Nanobody edits against a stress-response A/B barrel domain-containing protein

The target is a stress-response A/B barrel domain-containing protein from Bacteroidota.

Target sequence: MIKHIVIWKFHESANGKTKAENIAEAVKRLLAMEGRIPGLLKIECGENITFNEAYWDLALYTEFDTENSLRIYETHPVHEEVKKCLALVRDKRVALDYMV

Starting nanobody, numbered sequentially along the chain: QVQLVESGGGLVRTGGSLRLSCAASGSLSGDYVYKWYRQAPGLQREWIATIDTEDNTGYASSVEGRFTGSRENEETVYLYLNNLEPEDTAVYYCEVVDDDTQEEYWGQGTQVTVSS

The two are predicted to dock like this:
């Protein structure tokens, strides 16, 4: 079981939309990947609930059956479309992959 | 390993225009996302524009309609500043993000000063 976690920080505004609007669109697009990528077993997406500027804005939690499934996900057309959308509105991204 | 140099800043009157350039050098290994920021004295750094790997652009509300970003090639991007106001006075910074590695590189900035 492979766990893939991503955390983003968003710009205060981008493309005529607020941070909150851009986060909502990102959540919609990220969750829409469910059932469309082979080996993606679980997807969970959550907004930060702590009001502190040191905290980032959005977390993605995903599970994959194999490491190969994670590598396929990274270049899958469904994922690439979401990645392009996020690139214009996100400020920073960090990620962690681990096995259990 | 990547160096960025901004240029094109200067003194301009209210209503004037400038073109800023960002030139990247070093070991660039693919397509890059370029971003423009600015920082006025005593204020936090403000993101103002992104130019993605396919030349799509995004802008902060504070500059949308007045500023235009463009990519000339993989190593050079511009920011066109139009209808400048005194509130646009700041040091303007370029950042490049390697789309594959997520590594970030920053320039030293170029000063823009808008007089009344």

All structures here are computed rather than measured, so every effect on binding is a prediction.

(1) The first mutant carries D52G in CDR2, and the predicted effect is positive. The starting nanobody has no reliable placement on the target, whereas the mutant settles with G52 just grazing target L88, a helix residue. So faint a contact is unlikely to account for the gain. More plausibly, the edit removes a carboxylate that sits poorly near a hydrophobic side chain, or lets the loop adopt a shape that aspartate disfavors. This mutant becomes the running best.

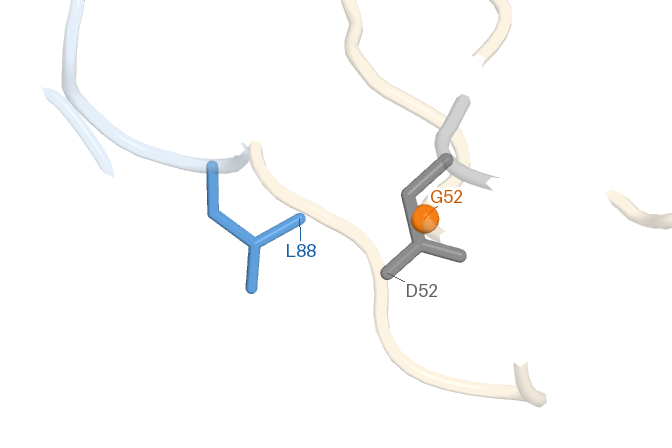
Close-up of D52G with target L88, showing the old side chain in gray, the new one in orange and the target in blue. Here and below, any dashes link polar atoms that lie close in one sampled model; some don't hold up in repeat predictions, and the text doesn't count them.

(2) D55N, also in CDR2, has a neutral predicted effect. Neither the aspartate nor the asparagine keeps a lasting contact with the target. The edit removes a negative charge while preserving size and shape, and that charge appears to matter little at a position outside the contact surface. The running best keeps D55.

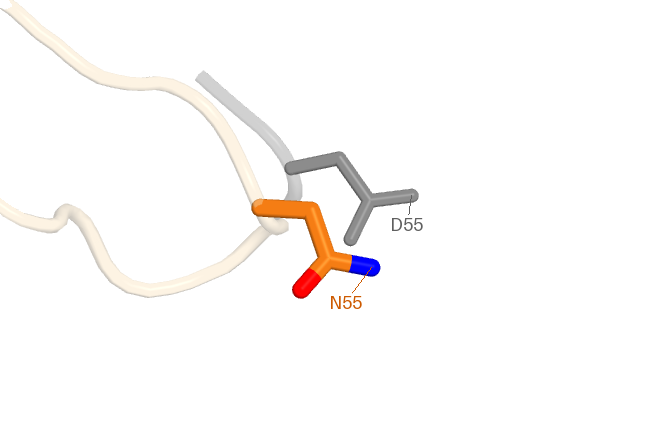
Close-up of D55N, with no target residue near enough to be drawn.

(3) For T50D in CDR2, the predicted effect is strongly negative. In the running best, T50 rests against target L88, but with aspartate the nanobody no longer finds a dependable pose. A carboxylate pressed against leucine would give up its water without gaining a polar partner, which is a likely reason for the loss. T50 is retained.

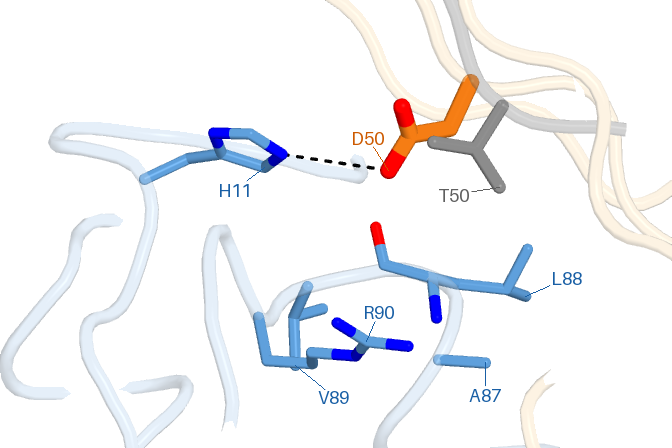
Close-up of T50D with target H11, A87, L88, V89 and R90.

(4) G58S adds a small side chain to CDR2, with a positive predicted effect. G58 only brushes target N15 and L88, whereas S58 packs against both and hydrogen-bonds to the L88 backbone. There are losses elsewhere: the backbone of nanobody Y59 gives up its hydrogen bonds with target N15, and nanobody E64 loses its bond to the backbone of target G16. The closer fit and new polar anchor at position 58 appear to outweigh them. G58S joins D52G in the running best.

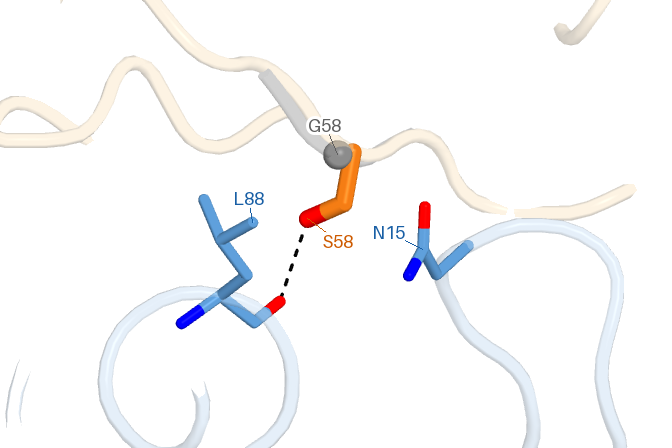
Close-up of G58S with target N15 and L88.

(5) With K35H in CDR1, the predicted effect is negligible. K35 hydrogen-bonds to the backbone of target R90 and D91, while the shorter histidine makes only a glancing contact with target A87. The contacts alone do not explain why losing these bonds costs so little. Their benefit may be offset by the price of holding a flexible, charged lysine near a target arginine. K35 stays.

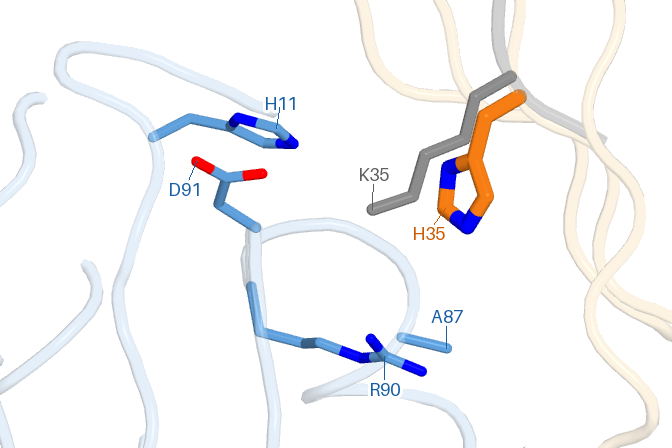
Close-up of K35H with target H11, A87, R90 and D91.

(6) The predicted effect of S58R in CDR2 is strongly negative. Serine fits against target N15 and L88 and bonds to the L88 backbone, whereas the arginine mutant cannot be placed on the target with confidence. A long, charged side chain probably does not fit the space that serine occupies, nor could it easily form the same short-range hydrogen bond. The running best keeps S58.

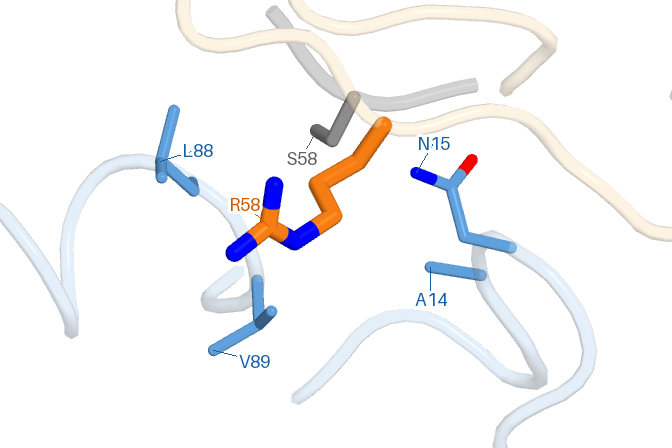
Close-up of S58R with target A14, N15, L88 and V89.

(7) T50A in CDR2 has essentially no predicted effect. Alanine packs against target L88, as threonine does. Elsewhere, nanobody S58 gains a hydrogen bond to the backbone of target N15, nanobody E54 loses its packing on target K84, and nanobody D31 comes near the like-charged target E80. These shifts seem to balance. The threonine hydroxyl thus appears dispensable, with a small, uncharged side chain enough at this position. The edit is not carried forward.

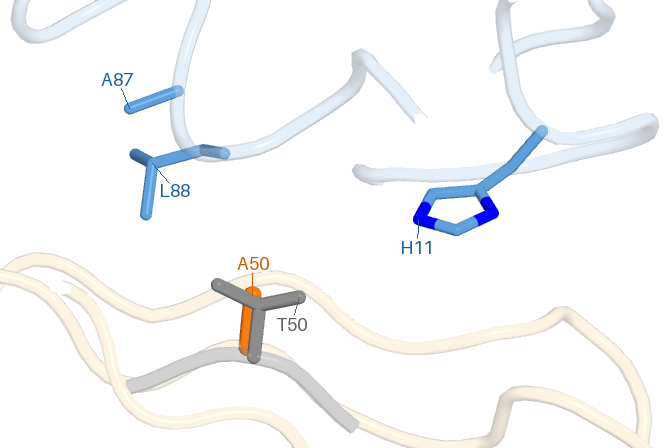
Close-up of T50A with target H11, A87 and L88.

(8) T50E, at the same CDR2 position, gives a strongly negative predicted effect. Threonine's packing on target L88 gives way to a complex with no well-defined pose. Glutamate reaches farther than aspartate but fares no better. With alanine tolerated and both acids rejected, the likely problem is a negative charge beside the leucine, perhaps compounded here by extra bulk. T50 remains.

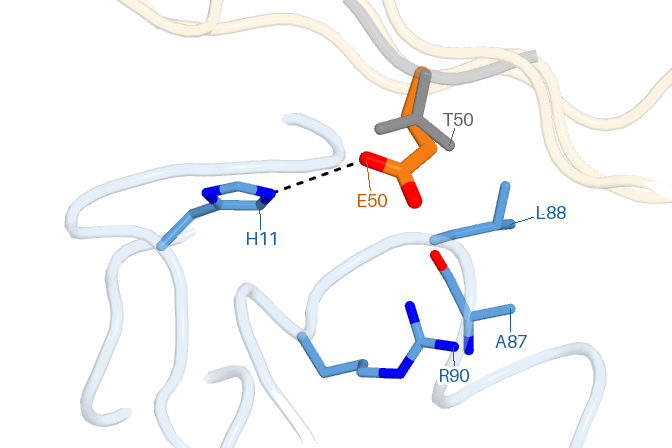
Close-up of T50E with target H11, A87, L88 and R90.

(9) For Y59R in CDR2, the predicted effect is positive. Y59 only skims target S13, A14 and N15, which lie in a loop. R59 uses its backbone to hydrogen-bond with N15, including a main-chain to main-chain pairing. The backbone of nanobody T57 also gains a bond to N15, although nanobody S58 stops packing on that residue. Because the new bonds come from the main chain, the benefit probably lies in how this stretch seats against the target loop once the ring is gone, rather than in arginine's charge. Y59R enters the running best.

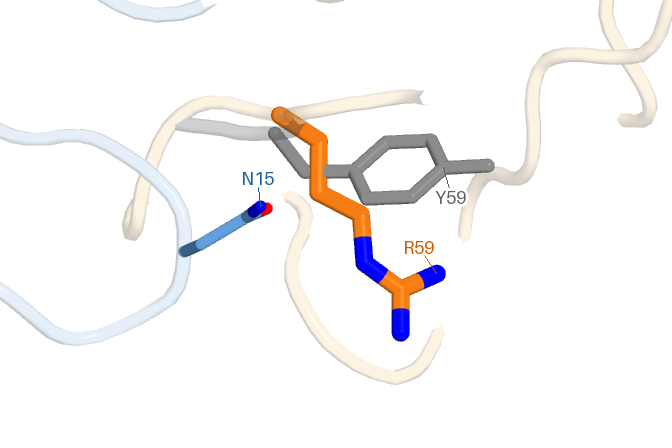
Close-up of Y59R with target N15.

(10) S58H in CDR2 produces a strongly negative predicted effect. In the running best, S58 packs on target L88 and bonds to its backbone, but with histidine no reliable pose emerges. Histidine can form hydrogen bonds, yet its rigid ring is much larger than a hydroxyl. As with arginine, crowding is the likely cause. S58 is kept.

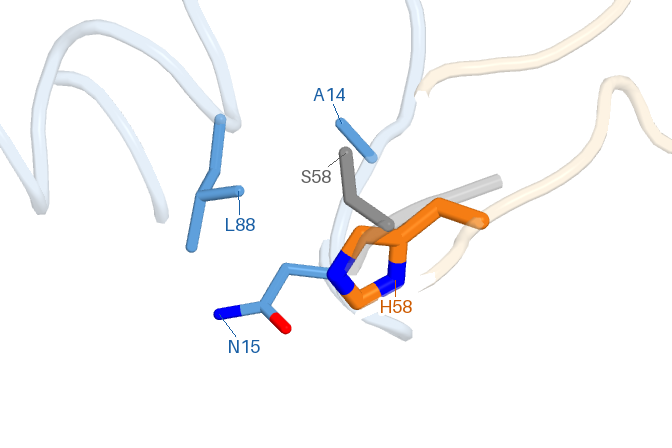
Close-up of S58H with target A14, N15 and L88.

(11) The CDR3 edit Q102Y has a positive predicted effect. Q102 hydrogen-bonds to target R90 and packs on target R93, a strand residue. Y102 gives up the hydrogen bond and lies against both arginines. An aromatic ring suits arginine's flat guanidinium group and aliphatic stem, and this broader contact may be worth more than the polar bond it replaces. The running best now includes Q102Y.

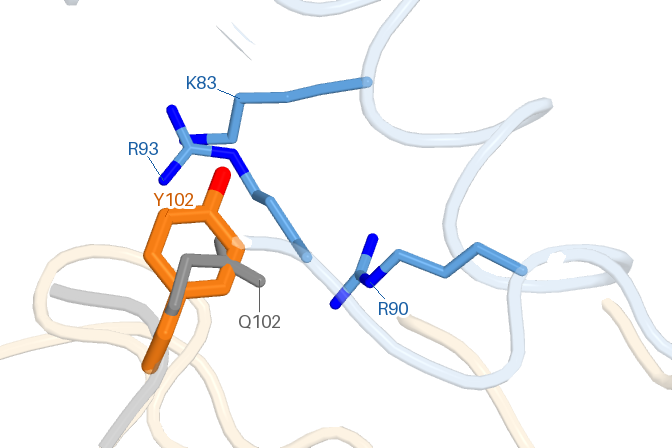
Close-up of Q102Y with target K83, R90 and R93.

(12) Y102G removes that CDR3 side chain, and the predicted effect is negative. The packing on target R90 and R93 disappears, leaving glycine with no persistent target contact. The backbone of nanobody D99 also loses its hydrogen bond to target K83. This supports a role for the ring in covering the arginines, and it may also help hold the rest of CDR3 in place. Y102 stays.

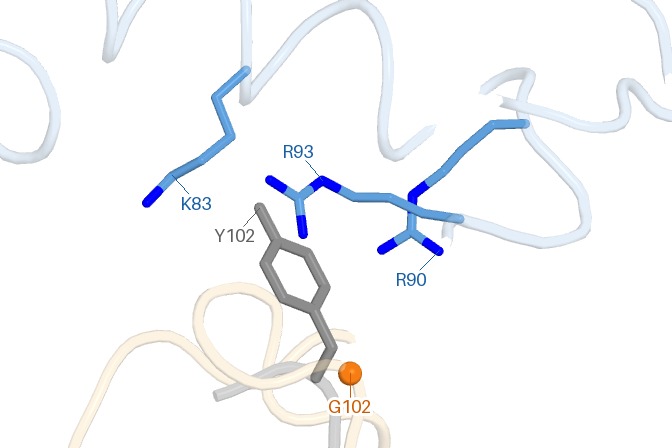
Close-up of Y102G with target K83, R90 and R93.

(13) With S58M in CDR2, the predicted effect is negative. Methionine packs more widely than serine, on target A14 and N15 as well as L88, but its side chain cannot make serine's hydrogen bond to the L88 backbone. Nanobody K35 gains a bond to target H11 and loses one to the backbone of target D91. The backbone bond from nanobody S61 to target S13 and the salt bridge between nanobody D99 and target K83 are also lost. The flexible side chain seems to be accommodated only by shifting the interface, at a cost that its extra packing does not repay. The running best is unchanged.

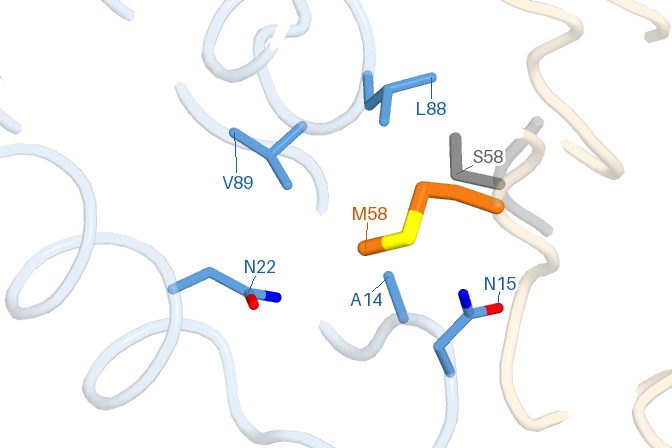
Close-up of S58M with target A14, N15, N22, L88 and V89.

(14) R59Q in CDR2 is neutral in its predicted effect. Glutamine preserves the same backbone hydrogen bonds with target N15 that arginine makes. The positive charge therefore seems unnecessary, and either flexible, polar side chain lets the main chain seat better than tyrosine did. R59 is retained.

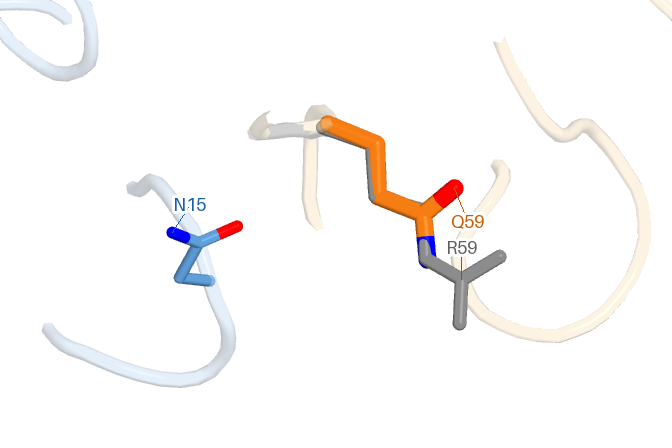
Close-up of R59Q with target N15.

(15) S58G restores the starting residue in CDR2, and the predicted effect is strongly negative. Serine's packing and hydrogen bond at target L88 are reduced to light contact with L88 and N15, and the backbone of nanobody S61 loses its bond to target S13. The loss is larger than the earlier gain from G58S, perhaps because the edits adopted since then rely on this anchor. Glycine appears to offer too little here, and the larger residues too much. S58 stays.

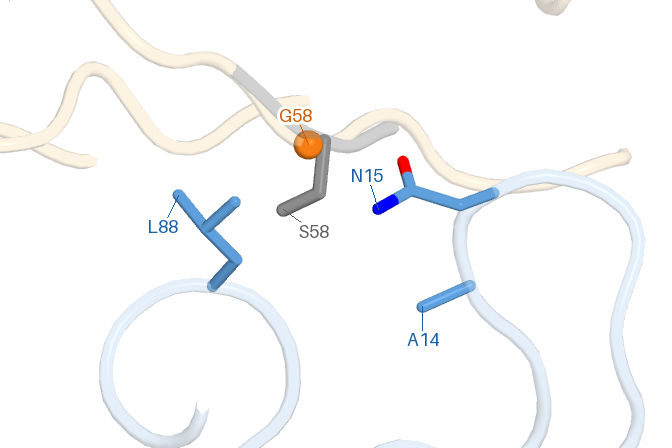
Close-up of S58G with target A14, N15 and L88.

(16) D99E lengthens an acidic side chain in CDR3, with a positive predicted effect. D99 forms salt bridges with target K83 and R90, and its backbone hydrogen-bonds to K83. E99 keeps the backbone bond and the R90 bridge but drops the K83 bridge, while nanobody K35 loses its bond to the backbone of target D91. These contacts do not explain the improvement, although the longer side chain might meet R90 with less strain. D99E is carried forward.

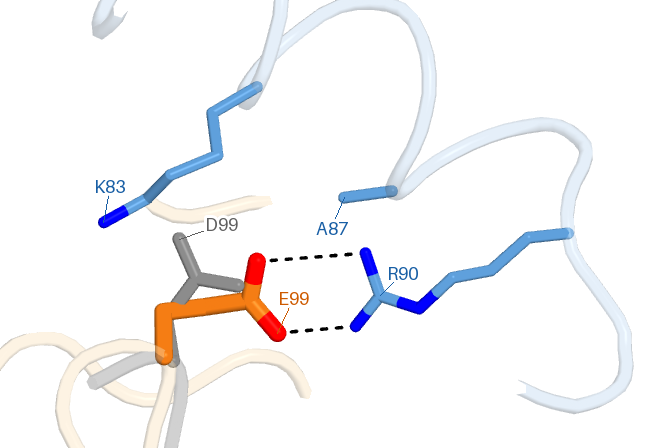
Close-up of D99E with target K83, A87 and R90.

The best design overall is D52G/G58S/Y59R/D99E/Q102Y. It has a confidently modelled interface and is predicted to bind far better than the starting nanobody.

Final sequence: QVQLVESGGGLVRTGGSLRLSCAASGSLSGDYVYKWYRQAPGLQREWIATIGTEDNTSRASSVEGRFTGSRENEETVYLYLNNLEPEDTAVYYCEVVDEDTYEEYWGQGTQVTVSS

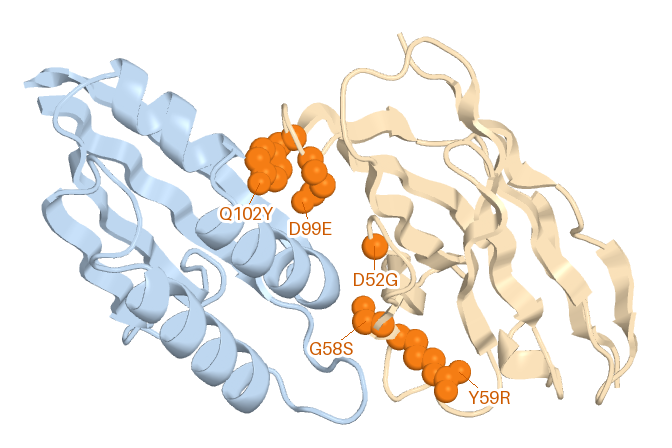
The whole final complex, with the target in pale blue, the nanobody in pale orange and the side chains that differ from the start as orange spheres.

Around target A87 and L88, the predictions favor compact, uncharged side chains. Nanobody V33 covers A87, while T50, N56 and S58 gather on L88. Position 58 is the most selective of those tested: serine both fits and bonds to the L88 backbone, methionine is worse, and glycine, histidine and arginine are far worse. Position 50 accepts threonine or alanine but neither acid, and glycine is preferred to aspartate at position 52.

At the target loop from H11 to N15, the modelled interface depends largely on main-chain hydrogen bonds, from nanobody T57 and R59 to N15 and from nanobody S61 to S13. Position 59 favors a flexible, polar residue, arginine or glutamine, over tyrosine. The nanobody's framework residue W47, left unedited, packs on target H11 and A14 and hydrogen-bonds to H11.

The target's basic residues are met by acids and an aromatic ring. Nanobody E54 pairs with K84, D100 with K83 and E99 with R90, while Y102 rests on R93. Glutamate is favored over aspartate at position 99, and tyrosine over glutamine or glycine at position 102. Like charges remain close between nanobody D31 and target E80, and between nanobody K35 and target R90, though replacing K35 with histidine brings no gain. Overall, the predictions favor keeping acids opposite the target's lysines and arginines, and avoiding both negative charge and bulky side chains beside target L88.